Biochemist: What are we starting from?

The target, an archaeal CBS domain-containing protein: MVKPASLAEELRVKDIMSSPVIDADVEESAEDVANKMVRYNVGSIVVTEKGFPVGMITKRDLVYKVVAKNLKPSEVKAKDIMSTPIHVANPDDLIDNALRSMNKLKIDHLAVVHRDKLVGIISTTDILQVTPEILEIVREKMKMGNVKASGEGYTEGFCDACGEWSDMLLRVDDQYLCEDCRMELEGRGGEESGS

The starting minibinder: SSAEYERAKRIFIKLSKVFGIKPEITQQDANQIPNASPELLAALDQINKDYKEIMAMDDSSSENKIIKERKLRELKRSHIAFALALEELQ

Structural biologist: The binder lies against the target mainly through helix 4. Its R77 forms a salt bridge with target D126 and hydrogen bonds to S18, Q129 and the I16 backbone. Binder I80 and L84 cover a hydrophobic patch around target L11, while helix 1 touches L7 and D15. All structures and binding effects here come from computation, not measurement.

Biochemist: What does the first trial, R73K+S78P, do?

Structural biologist: It ranks lower. Binder R73 hydrogen-bonds to the backbone of target K14 and M17, while S78 has no steady partner. Lysine offers fewer hydrogen-bond donors and proline can strain a helix, but the variant cannot be placed reliably, so either could be responsible.

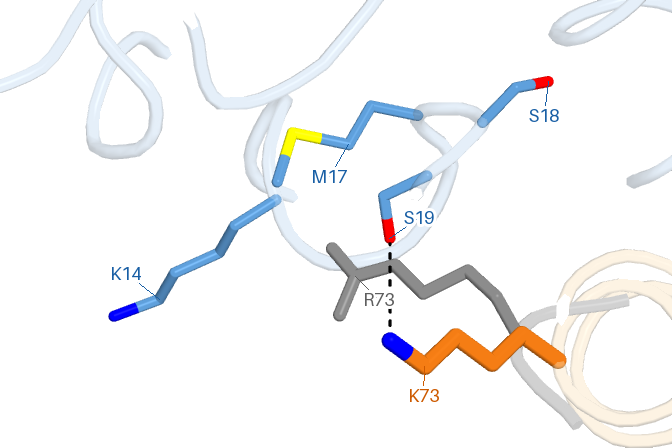
R73K near target K14 and M17, with the old side chain gray, the new one orange and target residues blue. Each close-up shows one of several predicted models, with close polar atoms joined by dashes; the discussion ignores those that don't recur across predictions.

Biochemist: And R70E+L84I?

Structural biologist: Computed binding goes down sharply, and the pose is uncertain. Binder R70 donates a hydrogen bond to the backbone of target P20, which glutamate cannot do. Isoleucine branches earlier than leucine and may fit less well against target L7, A8 and L11.

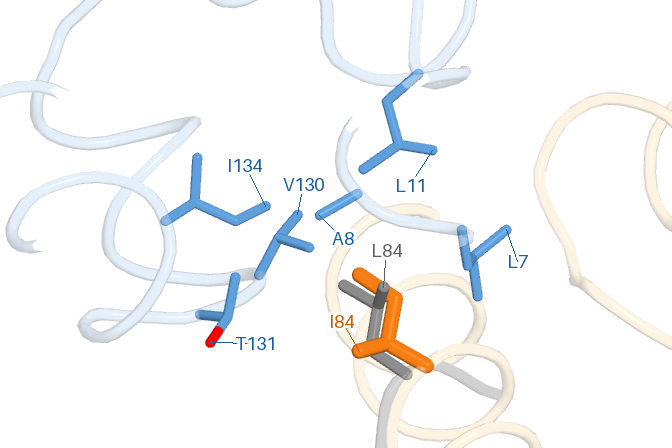
L84I, overlaid on the earlier pose, with target L7, A8 and L11.

Biochemist: How does R73L+E74K fare?

Structural biologist: It is predicted to be deleterious, with no dependable placement. Binder E74 has no regular contact to lose, but leucine cannot reproduce R73's hydrogen bonds to the target backbone, which may be the cost.

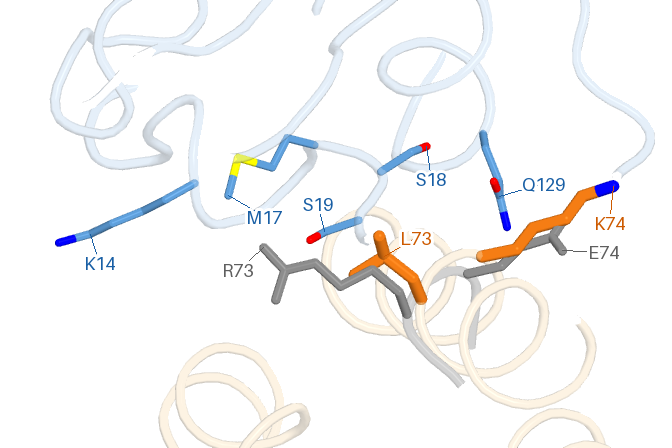
R73L+E74K, overlaid on the earlier pose, with target K14, M17 and Q129.

Biochemist: What about R77Q+L84F?

Structural biologist: That ranks far lower. Glutamine lacks the charge to pair with target D126, and phenylalanine may crowd the patch that binder L84 covers. Without a trustworthy pose, both remain inferences.

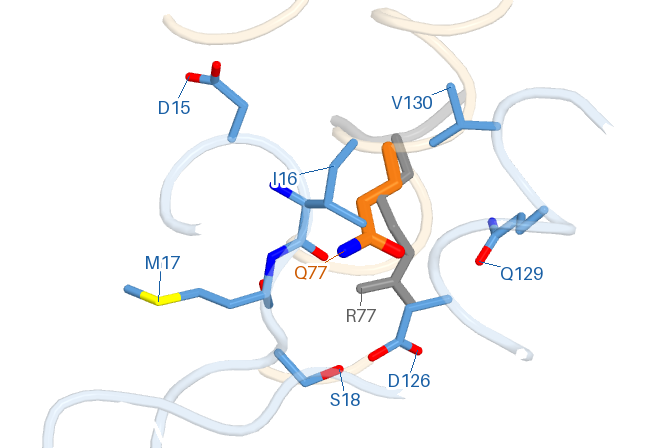
R77Q, overlaid on the earlier pose, with target S18, D126 and Q129.

Biochemist: And R73E+R77P?

Structural biologist: Computed binding drops steeply, and the docking is unresolved. Both binder arginines lose their hydrogen-bond donors. Glutamate probably suits the target's backbone carbonyls poorly, and proline may distort helix 4.

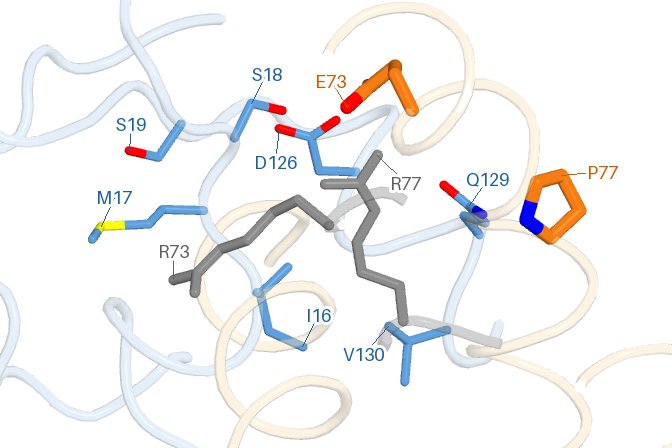
R73E+R77P, overlaid on the earlier pose, with target M17, S18 and D126.

Biochemist: What happens with K76Y+I80K?

Structural biologist: The pair is predicted to be strongly deleterious. Binder K76 only grazes the target, but I80 nestles against L11, D15, I16 and V130. Putting a charge on that largely hydrophobic surface is a plausible penalty, though the new arrangement is unclear.

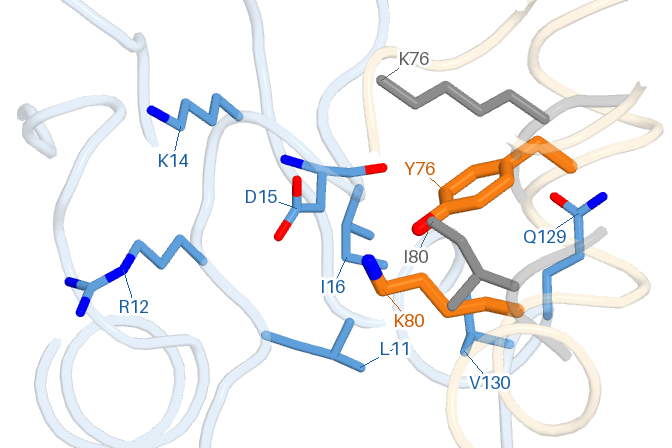
K76Y+I80K, overlaid on the earlier pose, with target L11, D15 and V130.

Biochemist: How about K76A+R77L?

Structural biologist: It ranks much lower, without a credible pose. Leucine cannot supply binder R77's salt bridge or side-chain hydrogen bonds, and alanine removes a positive charge near target D15.

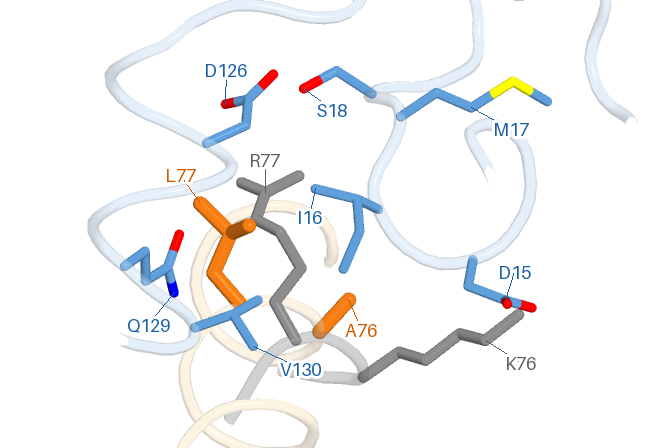
K76A+R77L, overlaid on the earlier pose, with target D15, I16 and D126.

Biochemist: And E63D+I80P?

Structural biologist: Computed binding goes down a long way, and the placement is doubtful. Aspartate shortens binder E63's reach toward target R39 and Y40. Proline at 80 probably sacrifices both hydrophobic contact and helix geometry.

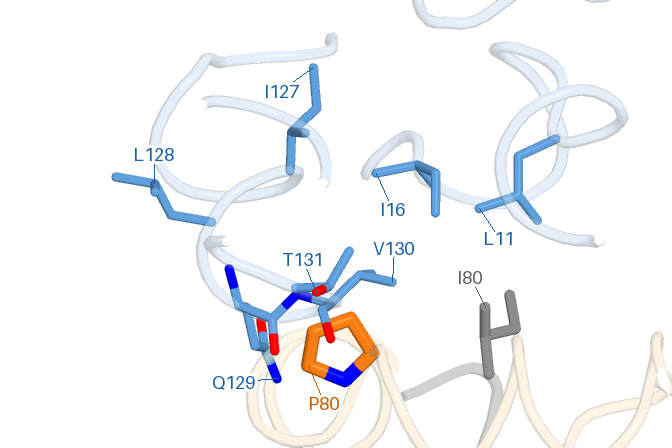
I80P, overlaid on the earlier pose, with target L11, I16 and V130.

Biochemist: What does E74N+R77L give?

Structural biologist: It ranks lower, again with an uncertain pose. Losing R77's polar network around target D126 is the likely cost. The fall is smaller than with K76A+R77L, so the accompanying change seems to matter. The starting design is still the current lead.

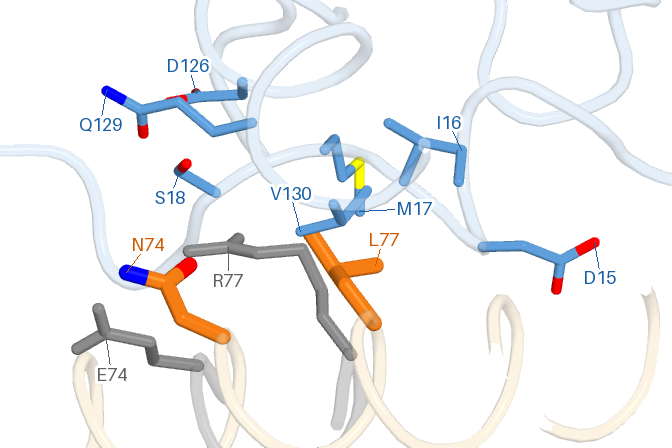
E74N+R77L with target S18, D126 and Q129.

Biochemist: How does Y5N+E88K do?

Structural biologist: Computed binding goes up, making this the current lead. Binder E88 sits near the like-charged target E133, whereas lysine brushes it with the opposite charge, probably relieving repulsion. Position 5 has no steady contact either way, and binder I13 loses target L7. Neither change is tested alone.

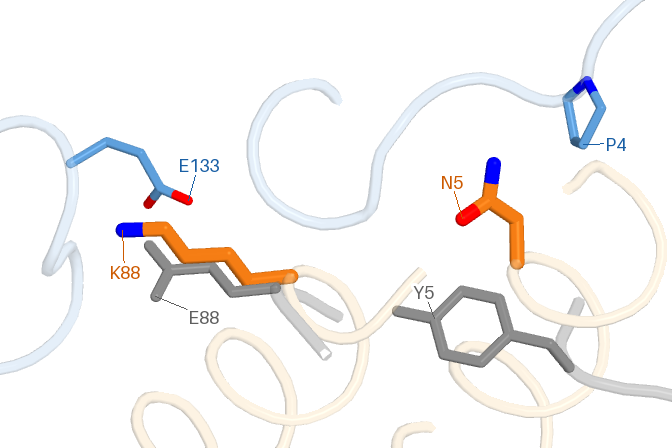
Y5N+E88K with target P4 and E133.

Biochemist: On that background, E63M+R70A?

Structural biologist: It is predicted to be deleterious. In the current lead, binder E63 forms a salt bridge with target R39 and touches Y40; methionine keeps only a simple contact with R39. Alanine gives up R70's hold on target P20 and I22. The pose moves, and although binder K76 gains target D15, I67 loses Y40.

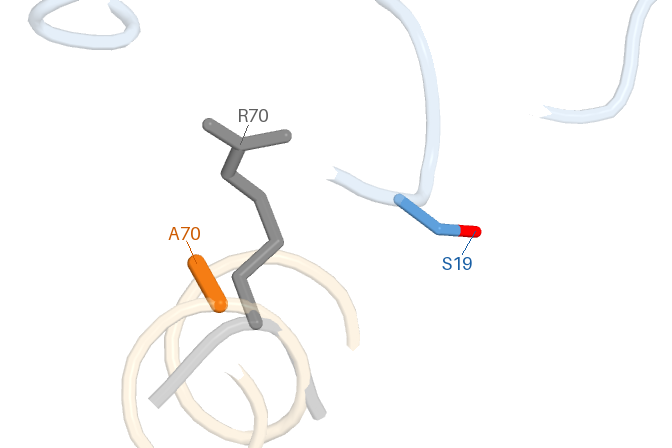
R70A near target S19, with the old binder overlaid on the new pose.

Biochemist: And E6T+R77M?

Structural biologist: This ranks lower, and the binder repositions. Its residue 6 has no steady partner before or after. Methionine at 77 still touches target I16 but loses the salt bridge and hydrogen bonds, suggesting that a long nonpolar chain is insufficient.

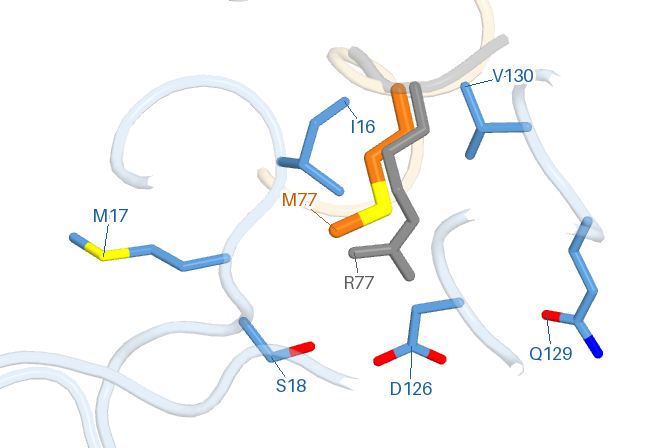
R77M with target I16, S18 and D126.

Biochemist: What about S78P+L84A?

Structural biologist: It ranks far higher and becomes the current lead. The binder settles differently: P78 lightly meets target Q129 and L135, and A84 touches P132 in place of leucine's L7, A8 and T131. Binder K22 gains a salt bridge with target E10, and I25 reaches L7. The gain may come from this repositioning. Proline at 78 is evidently tolerated here, despite the first trial's result.

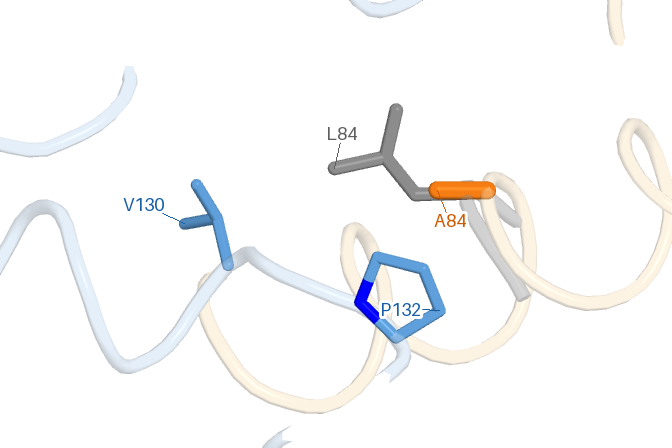
L84A near target V130 and P132, with the old binder overlaid on the new pose.

Biochemist: Then D29L+A84L?

Structural biologist: That is predicted to be beneficial, so it takes over as the current lead. The restored L84 contacts target L7, A8 and L11 while keeping P132, so alanine was apparently not essential to the previous gain. Binder L29 skims L7, which D29 did not steadily contact. The pose adjusts, bringing binder I11 and K14 against target F158, and K14 also against W165.

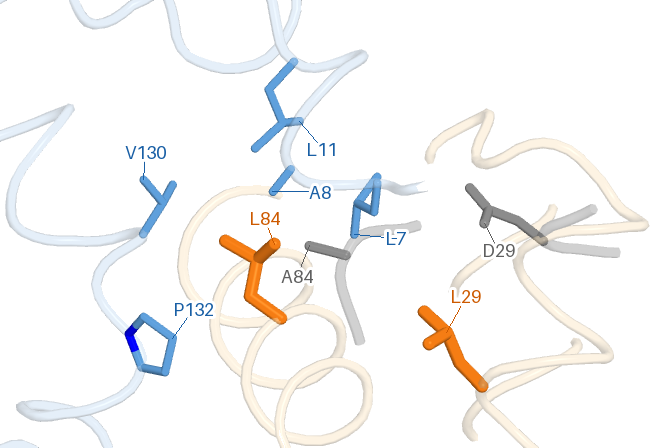
D29L+A84L with target L7, A8, L11 and P132.

Biochemist: And K14E+R77K?

Structural biologist: It is predicted to be neutral, so the current lead stays. Binder E14 loses target F158 and W165. Lysine at 77 drops arginine's hydrogen bonds but keeps its nonpolar contacts and the D126 salt bridge, while binder E74 gains a hydrogen bond to S18. Positive charge at 77 may therefore matter more than arginine itself, at least in this design.

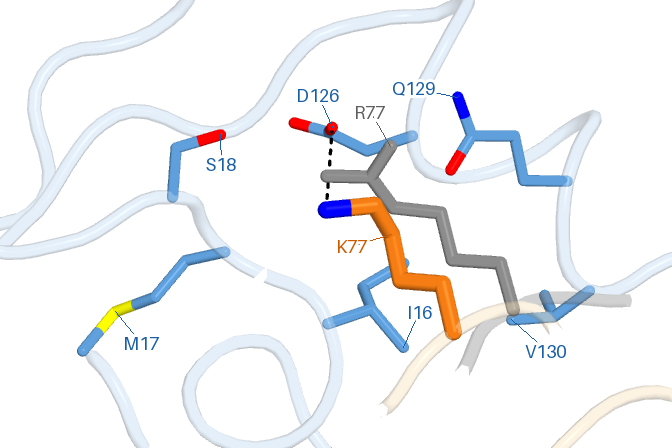
R77K with target I16, D126, Q129 and V130.

Biochemist: Which design comes out best overall?

Structural biologist: The one carrying Y5N+D29L+S78P+E88K: SSAENERAKRIFIKLSKVFGIKPEITQQLANQIPNASPELLAALDQINKDYKEIMAMDDSSSENKIIKERKLRELKRPHIAFALALEKLQ

It ranks far higher than the start, with a confidently modelled interface. K88 now forms a salt bridge with target E133. Binder helix 3 also participates, with K52 pairing with target D160, E53 with K141 and R171, and I54 lying against M142 and M144.

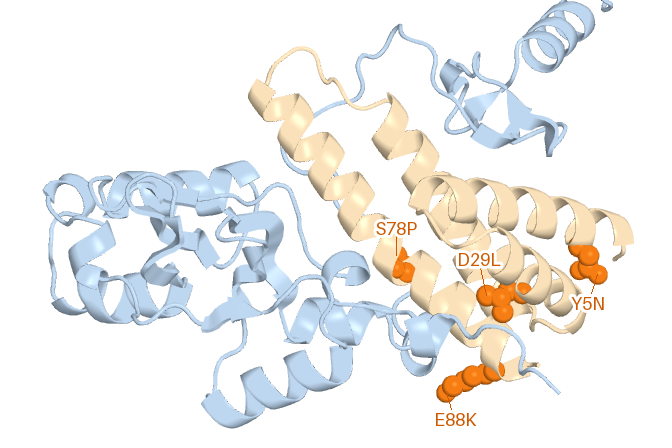
The final complex, with the target pale blue, the binder pale orange and side chains that differ from the start as orange spheres.

Biochemist: So what does this target want from a binder?

Structural biologist: The predictions favor a helix with a long, positive side chain at 77 facing target D126, and aliphatic residues at 80 and 84 over the patch around L7, L11 and V130. They favor keeping arginines at 70 and 73 for the target backbone, glutamate at 63 for R39, and lysine at 88 for E133. Proline at 78 and leucine at 29 accompany the broader interface. They disfavor uncharged residues at 77, lysine or proline at 80, and possibly isoleucine or phenylalanine at 84. Since every trial pairs two changes, each preference remains an inference.